# Fitting a nanobody to a response regulator receiver protein

The site on this response regulator receiver protein from Methanohalobium mixes exposed hydrophobic side chains with acids and amides. A binder must cover the greasy surface without stripping water from polar groups that it cannot partner. All structures and binding effects described here came from computation, and none was tested at the bench.

Target sequence: MFKSAYCSGCVMHNILVIEDNKLNRQLMNDFIELIDSDSYNIINVENGLEALKKVDYYKLDLILLDIQLPLIDGLELLSKFKEKPNVKNTPIIAVTAYAMEGDREKFLNAGCDEYLPKPLDVDDFEDKIKKFLD

Starting nanobody: QVQLVETGGGLVQAGGSLRLSCATSGFIRRNPAMGWYRQAPGKERELVASITFLGSTNYADSVKGRFTISRDNAKNTISLEMNSLKPDDTAVYYCNIIPSLGEPGDNWGQGTQVTVSS

In silico complex, binder last:
Amino acid sequence: MFKSAYCSGCVMHNILVIEDNKLNRQLMNDFIELIDSDSYNIINVENGLEALKKVDYYKLDLILLDIQLPLIDGLELLSKFKEKPNVKNTPIIAVTAYAMEGDREKFLNAGCDEYLPKPLDVDDFEDKIKKFLD
Amino acid sequence: QVQLVETGGGLVQAGGSLRLSCATSGFIRRNPAMGWYRQAPGKERELVASITFLGSTNYADSVKGRFTISRDNAKNTISLEMNSLKPDDTAVYYCNIIPSLGEPGDNWGQGTQVTVSS
């Protein structure tokens, strides 16, 4: 399995994972790696401020946004992404705990393209990644 | 349904070591993360260590540097090497799949007792 810098002729998709919890980040990284349909380059950030910096350095094909983040809440971060020309059209999947059910409609109405509830189901996760990255 | 069998517990003096093993059989969701939990008397079960299918690990602060989780994907087993054991490590230890953050599977094995004497 090759990273984009070392994979001649491979299609690499850049996925930004925005999640402050290490176990959740590890789980999402593992799920992405196990799809095996494409080589993915995973950019991990732990908070919204780092996310805002990273979106300027990569051509992002997908964003996985955990709603509960330190420093900047998920709605504010989503709004900032939609203002940036380089990522305003990048698909965004909101990842949230069931306890945040009331926020589901807010994030979809605010411009998220999809929703993944926690606890994460590997089949649902895989299907939704593939929906946007083919 | 997944079946989980924990082994390797026992009585050990403080400072000693033990190696726990977990065998899984039956239905296992595709390539799950797995972990070791422990439950001391009168306390809630807590996650001690986790490992993803591809080998990324996470540890509770109370055991970091002393415990090592590993997995053998060919055998669908995980192990917990416990060094520098303390009386506070006394608990029943359980393994389980971890389909999401901190949420173990619904099925538990019998566990294996670890007792650390001072």

Numbering is sequential along each chain and follows no antibody scheme. Every swap was in the nanobody's binding loops, CDR1 to CDR3, and each variant was built on the baseline, the best design up to that point.

## Variant 1

Asn31 to Asp in CDR1 was paired with Leu54 to Pro in CDR2. Both original residues touched target Leu34, while Leu54 also met Asp30 and Glu33 and made a backbone hydrogen bond to Asp30. Predicted binding was weaker, and no reliable pose emerged. Proline lacks the amide hydrogen that this bond probably required.

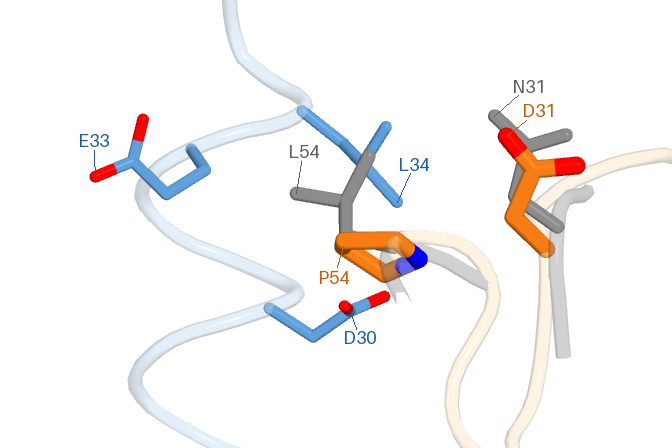
Leu54 to Pro and Asn31 to Asp are overlaid on the baseline pose near target Asp30, Glu33 and Leu34, with old side chains gray, new ones orange and target residues blue. In every panel, a dashed line is a polar contact in that particular model; some don't hold up in repeat predictions, and the text doesn't count them.

## Variant 2

Arg30 to Trp replaced a CDR1 residue salt-bridged to target Glu126, and Thr52 to His replaced a CDR2 residue that touched target Gln26 and hydrogen-bonded to Asp30. The pair was predicted to weaken binding. The pose was uncertain, but two target acids may have lost their partners.

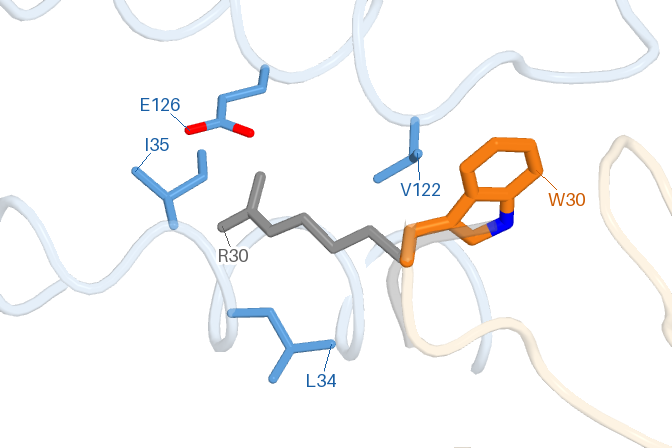
Arg30 to Trp is overlaid on the baseline pose near target Leu34, Val122 and Glu126.

## Variant 3

Two CDR1 swaps came together, Asn31 to Ile and Ala33 to Trp. Asn31 had rested against target Leu34, while Ala33 only grazed target Leu27. Predicted binding was much stronger, and both swaps entered the baseline.

Trp33 lay against target Leu23 and Leu27, whereas Ile31 made no lasting contact. The nanobody shifted, bringing its Arg30 onto target Phe31 and its Pro32 onto target Leu27 and Phe31, while Thr52 lost its hold on target Gln26 and Asp30. The broad indole ring plausibly buried leucines that alanine could hardly reach, although neither swap was tested alone.

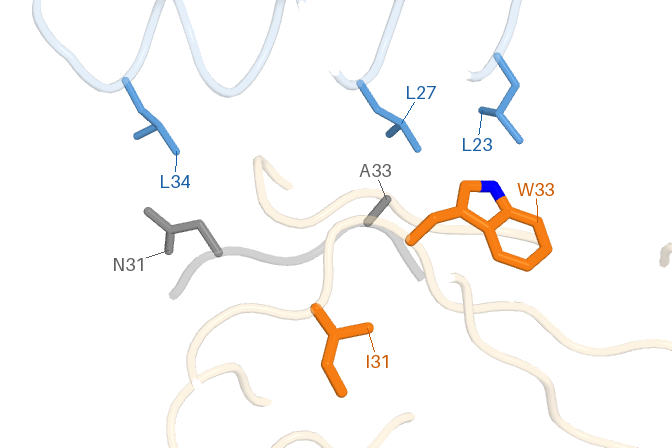
Ala33 to Trp and Asn31 to Ile appear with target Leu23, Leu27 and Leu34.

## Variant 4

Phe53 to Tyr in CDR2 accompanied Gly102 to Gln in CDR3. Phe53 had contacted target Phe31 and Leu34, and the Gly102 backbone had hydrogen-bonded to target Asn24. The combination was expected to enhance affinity and became the baseline.

Tyr53 kept the same partners, while Gln102 lay along target Lys118, Pro119 and Leu120. Binder Leu101 gained target Phe31, although Thr52 loosened from target Leu27 and Glu103 from target Pro119. Giving position 102 a side chain to cover the target loop may have helped, but a contribution from tyrosine could not be excluded.

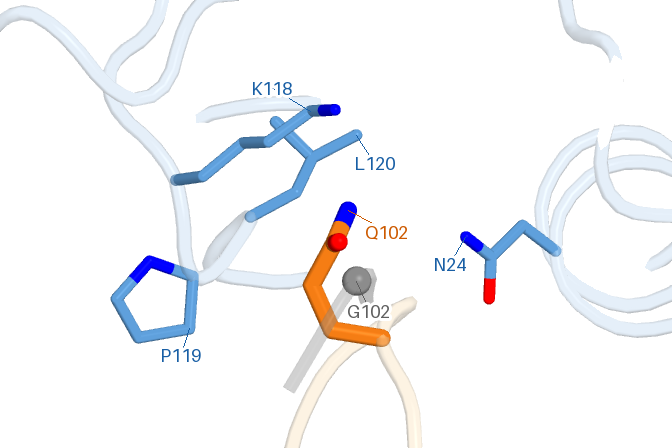
Gly102 to Gln appears with target Asn24, Lys118, Pro119 and Leu120.

## Variant 5

The swaps were Tyr53 to Ser and Leu101 to Tyr. Tyr53 had covered target Phe31 and Leu34. Leu101, in CDR3, had nestled among target Leu27, Met28, Phe31, Leu120, Val122 and Phe125, with a backbone-to-backbone hydrogen bond to Leu120. Predicted binding was far weaker, with no dependable pose. Serine probably uncovered hydrophobic surface, and tyrosine may have crowded the pocket.

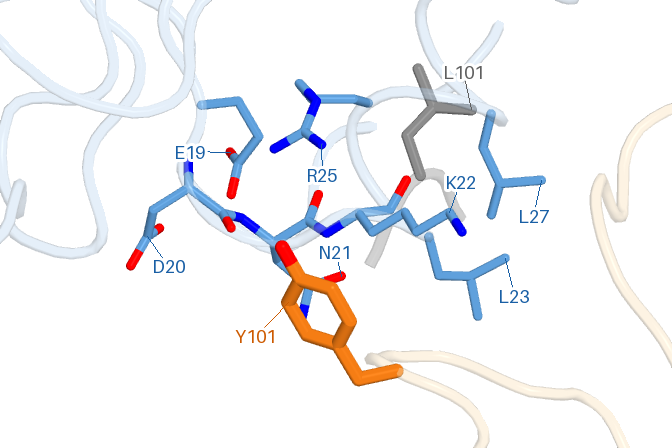
Leu101 to Tyr is superimposed on the baseline pose near target Asn21, Leu23 and Leu27.

## Variant 6

Arg30 to Gln came with Leu101 to Phe in the hydrophobic pocket. Arg30 had leaned on target Phe31 and formed salt bridges with Asp123 and Glu126. The swaps were predicted to be severely damaging. No clear pose resulted, but neutral glutamine cannot form salt bridges, and a rigid ring may have fitted the pocket poorly.

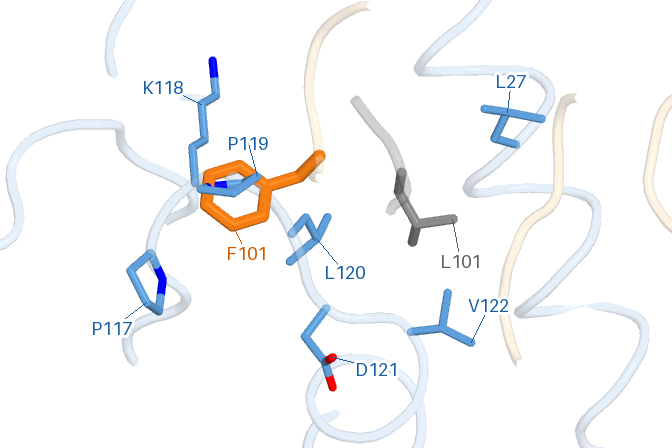
Leu101 to Phe is overlaid on the baseline pose near target Leu27, Leu120 and Val122.

## Variant 7

Ser100 to Phe and Gln102 to Tyr flanked Leu101 in CDR3. Ser100 had touched target Pro119, and Gln102 the target loop from Lys118 to Leu120. The pair was expected to reduce affinity.

Phe100 reached target Leu120, Asp121, Val122 and Phe125. Tyr102 met target Asn24, Thr96 and Ala97, hydrogen-bonding to Asp66 and, through its backbone, to Asn24. Between them, Leu101 gained target Asn24 but lost Phe31 and Leu120, including the backbone bond. The new contacts apparently did not repay the disturbance to this leucine.

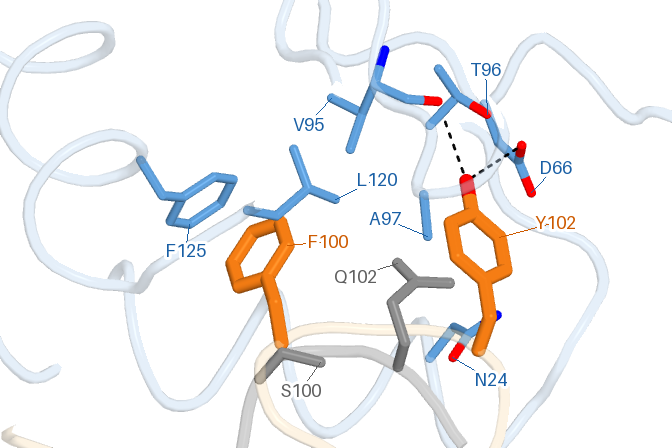
Gln102 to Tyr and Ser100 to Phe appear with target Asn24, Asp66, Leu120 and Phe125.

## Variant 8

Leu54 to Asn changed a contact with target Asp30 and Leu34, and Leu101 to Ala shortened the pocket residue. Predicted binding was much weaker, and the nanobody could not be placed reliably. Both swaps removed hydrophobic bulk, and alanine probably left the pocket largely empty.

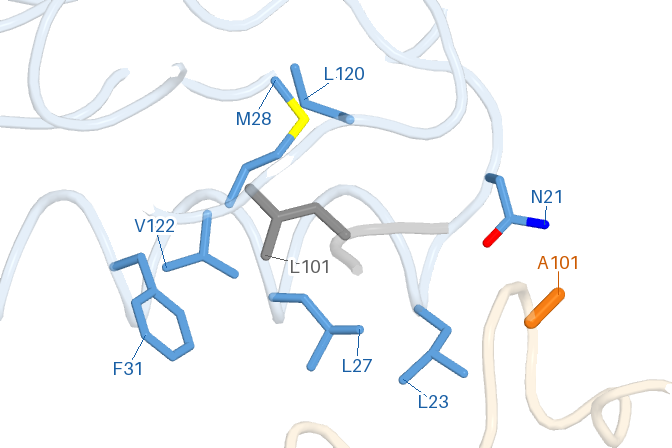
Leu101 to Ala is superimposed on the baseline pose among target Leu27, Met28, Phe31 and Leu120.

## Variant 9

Arg29 to Lys altered a CDR1 residue salt-bridged to target Asp123, alongside Leu101 to Asn in the pocket. Together they were predicted to weaken binding greatly, leaving the pose unresolved. Lysine retained the charge, so the likelier cost was placing a polar amide among hydrophobic side chains.

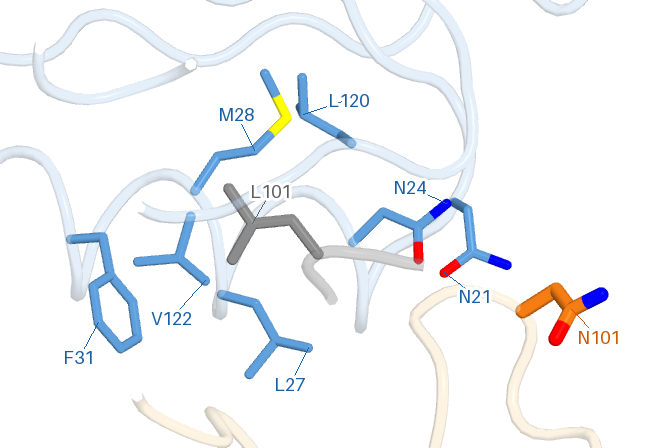
Leu101 to Asn is overlaid on the baseline pose among target Leu27, Met28, Phe31 and Val122.

## Variant 10

Trp33 to Arg and Leu54 to Phe were made together. Trp33 had covered target Leu23 and Leu27, and Leu54 had met target Asp30 and Leu34. The swaps were expected to reduce affinity sharply. No convincing pose emerged, though a charged side chain seemed a poor substitute for indole against leucines.

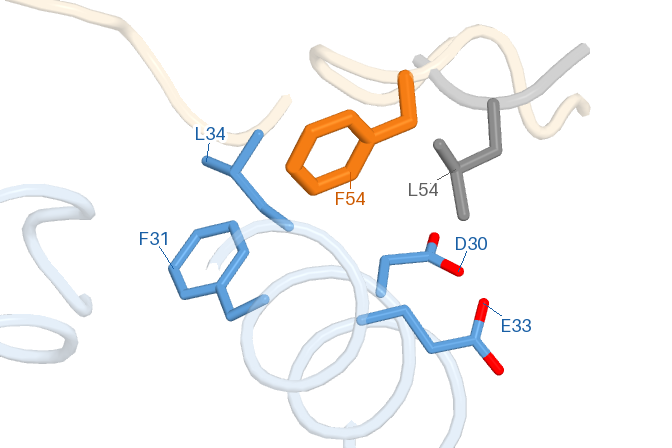
Leu54 to Phe appears with target Asp30, Phe31, Glu33 and Leu34.

## Variant 11

Arg30 to Tyr replaced the partner of target Phe31, Asp123 and Glu126, while Ser100 to Tyr enlarged the neighbour of target Pro119. Predicted binding was far weaker and the pose uncertain. Lost salt bridges could have contributed, as could a ring at position 100, a feature shared with variant 7.

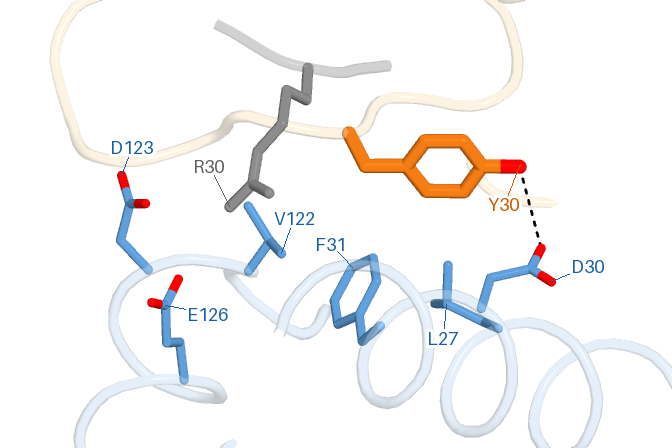
Arg30 to Tyr appears with target Phe31, Asp123 and Glu126.

## Variant 12

CDR2 received Thr52 to Tyr and Leu54 to Tyr. Thr52 had only brushed target Gln26, Leu27 and Asp30, while Leu54 rested on target Asp30 and Leu34. This was predicted to be highly damaging, with no settled pose. There may have been too little room for two rings against the helix.

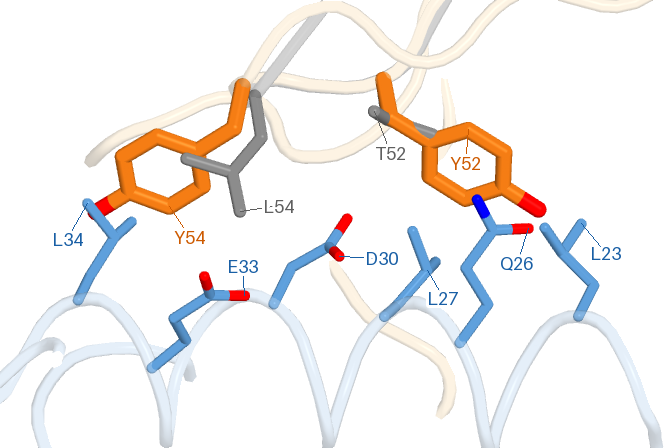
Leu54 to Tyr and Thr52 to Tyr are overlaid on the baseline pose near target Gln26, Asp30 and Leu34.

## Variant 13

Ile98 to Leu and Leu101 to Ile exchanged isomers in CDR3. Ile98 had skimmed target Leu23 and Leu27, while Leu101 filled the pocket. Predicted binding was much weaker, and no trustworthy pose was found. Because size and hydrophobicity were preserved, the result suggested that side-chain branching mattered at one or both positions.

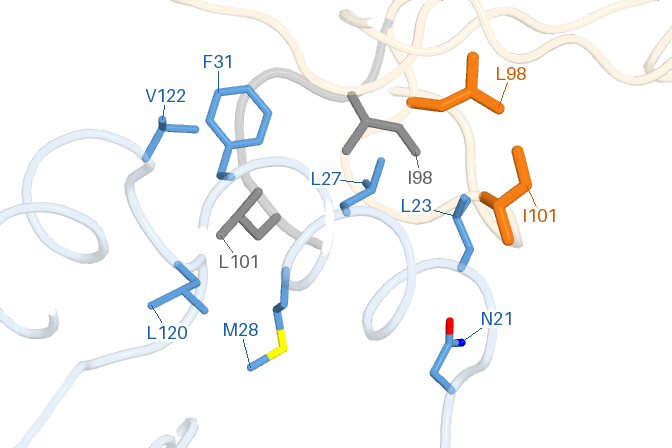
Leu101 to Ile and Ile98 to Leu are superimposed on the baseline pose near target Leu23, Leu27 and Phe31.

## Variant 14

Ser100 to Gln, beside target Pro119, was combined with Leu101 to Ile in the pocket. The pair was predicted to weaken binding substantially.

Gln100 still touched target Pro119. Ile101 met target Asn24, Leu27 and Leu120, but lacked leucine's backbone bond and its contacts with Met28, Phe31, Val122 and Phe125. Binder Thr52 gained a hydrogen bond to target Asp30, while Pro32 lost target Val122 and Gln102 lost target Pro119. Branching nearer the backbone probably kept isoleucine from seating fully.

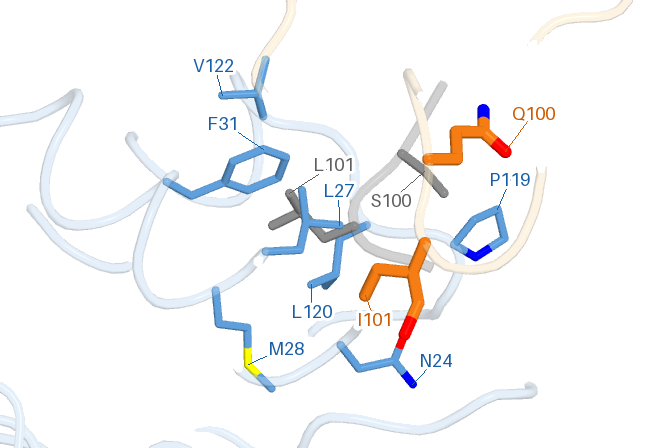
Leu101 to Ile and Ser100 to Gln appear with target Asn24, Leu27, Pro119 and Leu120.

## Variant 15

Arg30 to Tyr was paired with Glu103 to Ser in CDR3. Arg30 had engaged target Phe31, Asp123 and Glu126, and Glu103 had hydrogen-bonded to target Asn21. Expected affinity fell steeply, without a reliable pose. Polar links may have been lost from both loops at once.

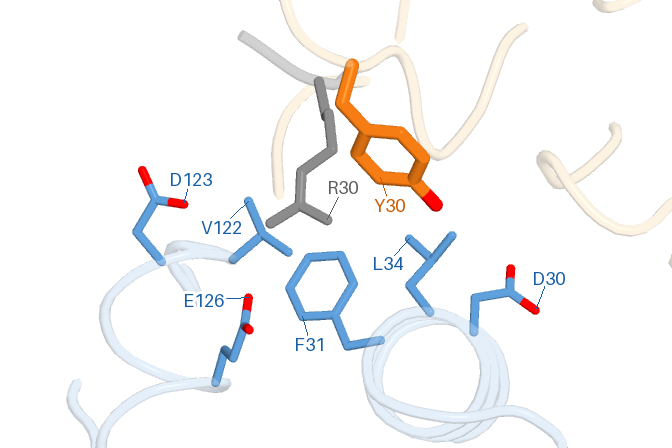
Arg30 to Tyr is shown beside target Phe31, Val122, Asp123 and Glu126.

## Variant 16

Pro32 to Met changed a CDR1 residue lying against target Leu27, Phe31 and Val122, and Leu101 to Phe changed the adjoining pocket contact. Predicted binding was far weaker, with the placement unclear. Removing proline may have loosened CDR1, while phenylalanine may again have been too bulky.

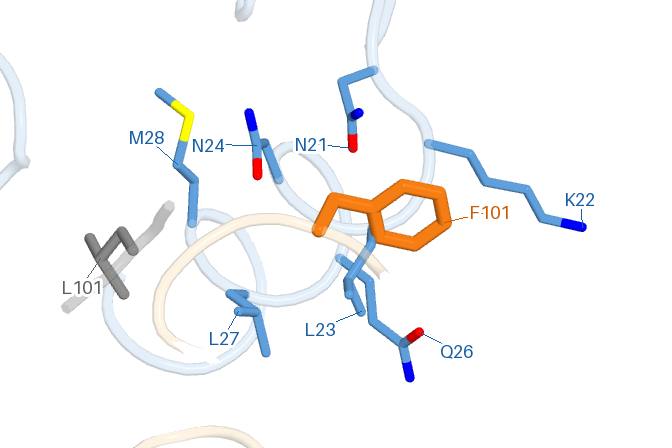
Leu101 to Phe is overlaid on the baseline pose near target Asn24, Leu27 and Met28.

## Variant 17

Tyr53 to Leu replaced the ring on target Phe31 and Leu34, and Gln102 to Gly removed the side chain along target Lys118 to Leu120. The swaps were predicted to be strongly damaging.

Leu53 kept only target Leu34, and Gly102 scarcely reached target Asn24 and Lys118. Binder Leu54 gained target Glu33 and Leu101 gained target Lys118, but Arg30 lost target Phe31, and both Pro32 and Leu101 lost target Val122. The replaced residues may therefore have helped to position the rest of the interface.

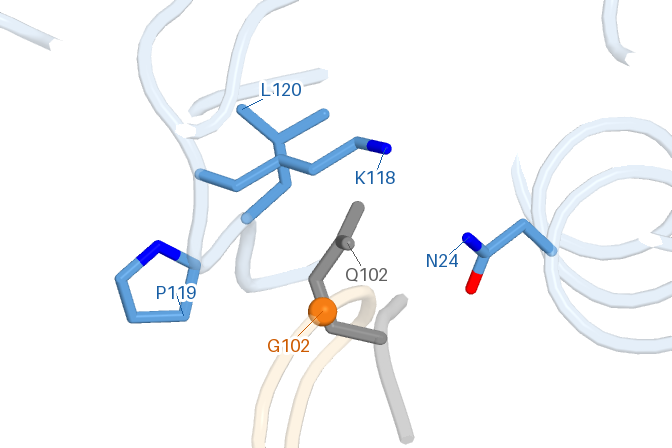
Gln102 to Gly appears with target Asn24, Lys118, Pro119 and Leu120.

## Variant 18

Pro32 to His came with Glu103 to Gln. Pro32 had contacted target Leu27, Phe31 and Val122, and Glu103 had hydrogen-bonded to target Asn21. Predicted binding was much weaker, and the pose was undetermined. Glutamine can still form hydrogen bonds, so a larger, polar histidine on the hydrophobic patch seemed the likelier cause.

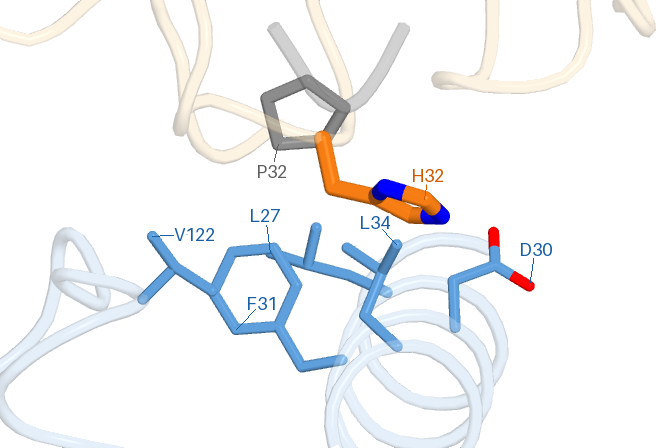
Pro32 to His appears with target Leu27, Phe31 and Val122.

## The resulting design

The best design was variant 4, carrying Asn31 to Ile, Ala33 to Trp, Phe53 to Tyr and Gly102 to Gln. Its predicted binding was far stronger than that of the starting nanobody, although confidence in the modelled interface was only moderate.

Final sequence: QVQLVETGGGLVQAGGSLRLSCATSGFIRRIPWMGWYRQAPGKERELVASITYLGSTNYADSVKGRFTISRDNAKNTISLEMNSLKPDDTAVYYCNIIPSLQEPGDNWGQGTQVTVSS

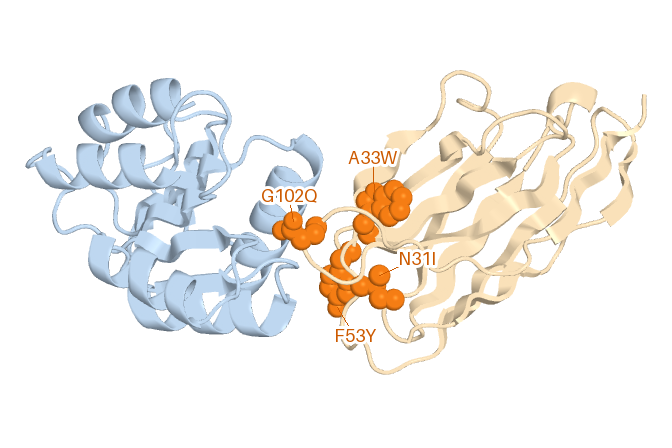
The whole final complex shows the target in pale blue and the nanobody in pale orange, with side chains that differ from the start as orange spheres.

## What the target asks of a binder

The predictions favored closely fitted hydrophobic contacts: binder Leu101 in the pocket between target Leu27, Phe31 and Leu120, Trp33 over target Leu23 and Leu27, and compact Pro32 against target Phe31. An aromatic residue at binder position 53 and leucine at 54 covered target Leu34. Around this core, the favored design set Arg29 and Arg30 against the target's Asp123 and Glu126 acid patch, Gln102 along the target loop, and Glu103 against target Asn21.

Because swaps came in pairs, these individual preferences remained inferences. Still, every variant replacing Leu101, whether with a larger, smaller, polar or differently branched residue, had far weaker predicted binding. The predictions also argued against removing the charge at binder position 30, placing rings at 52, 54 or 100, and adding outer contacts at the expense of the central leucine's fit.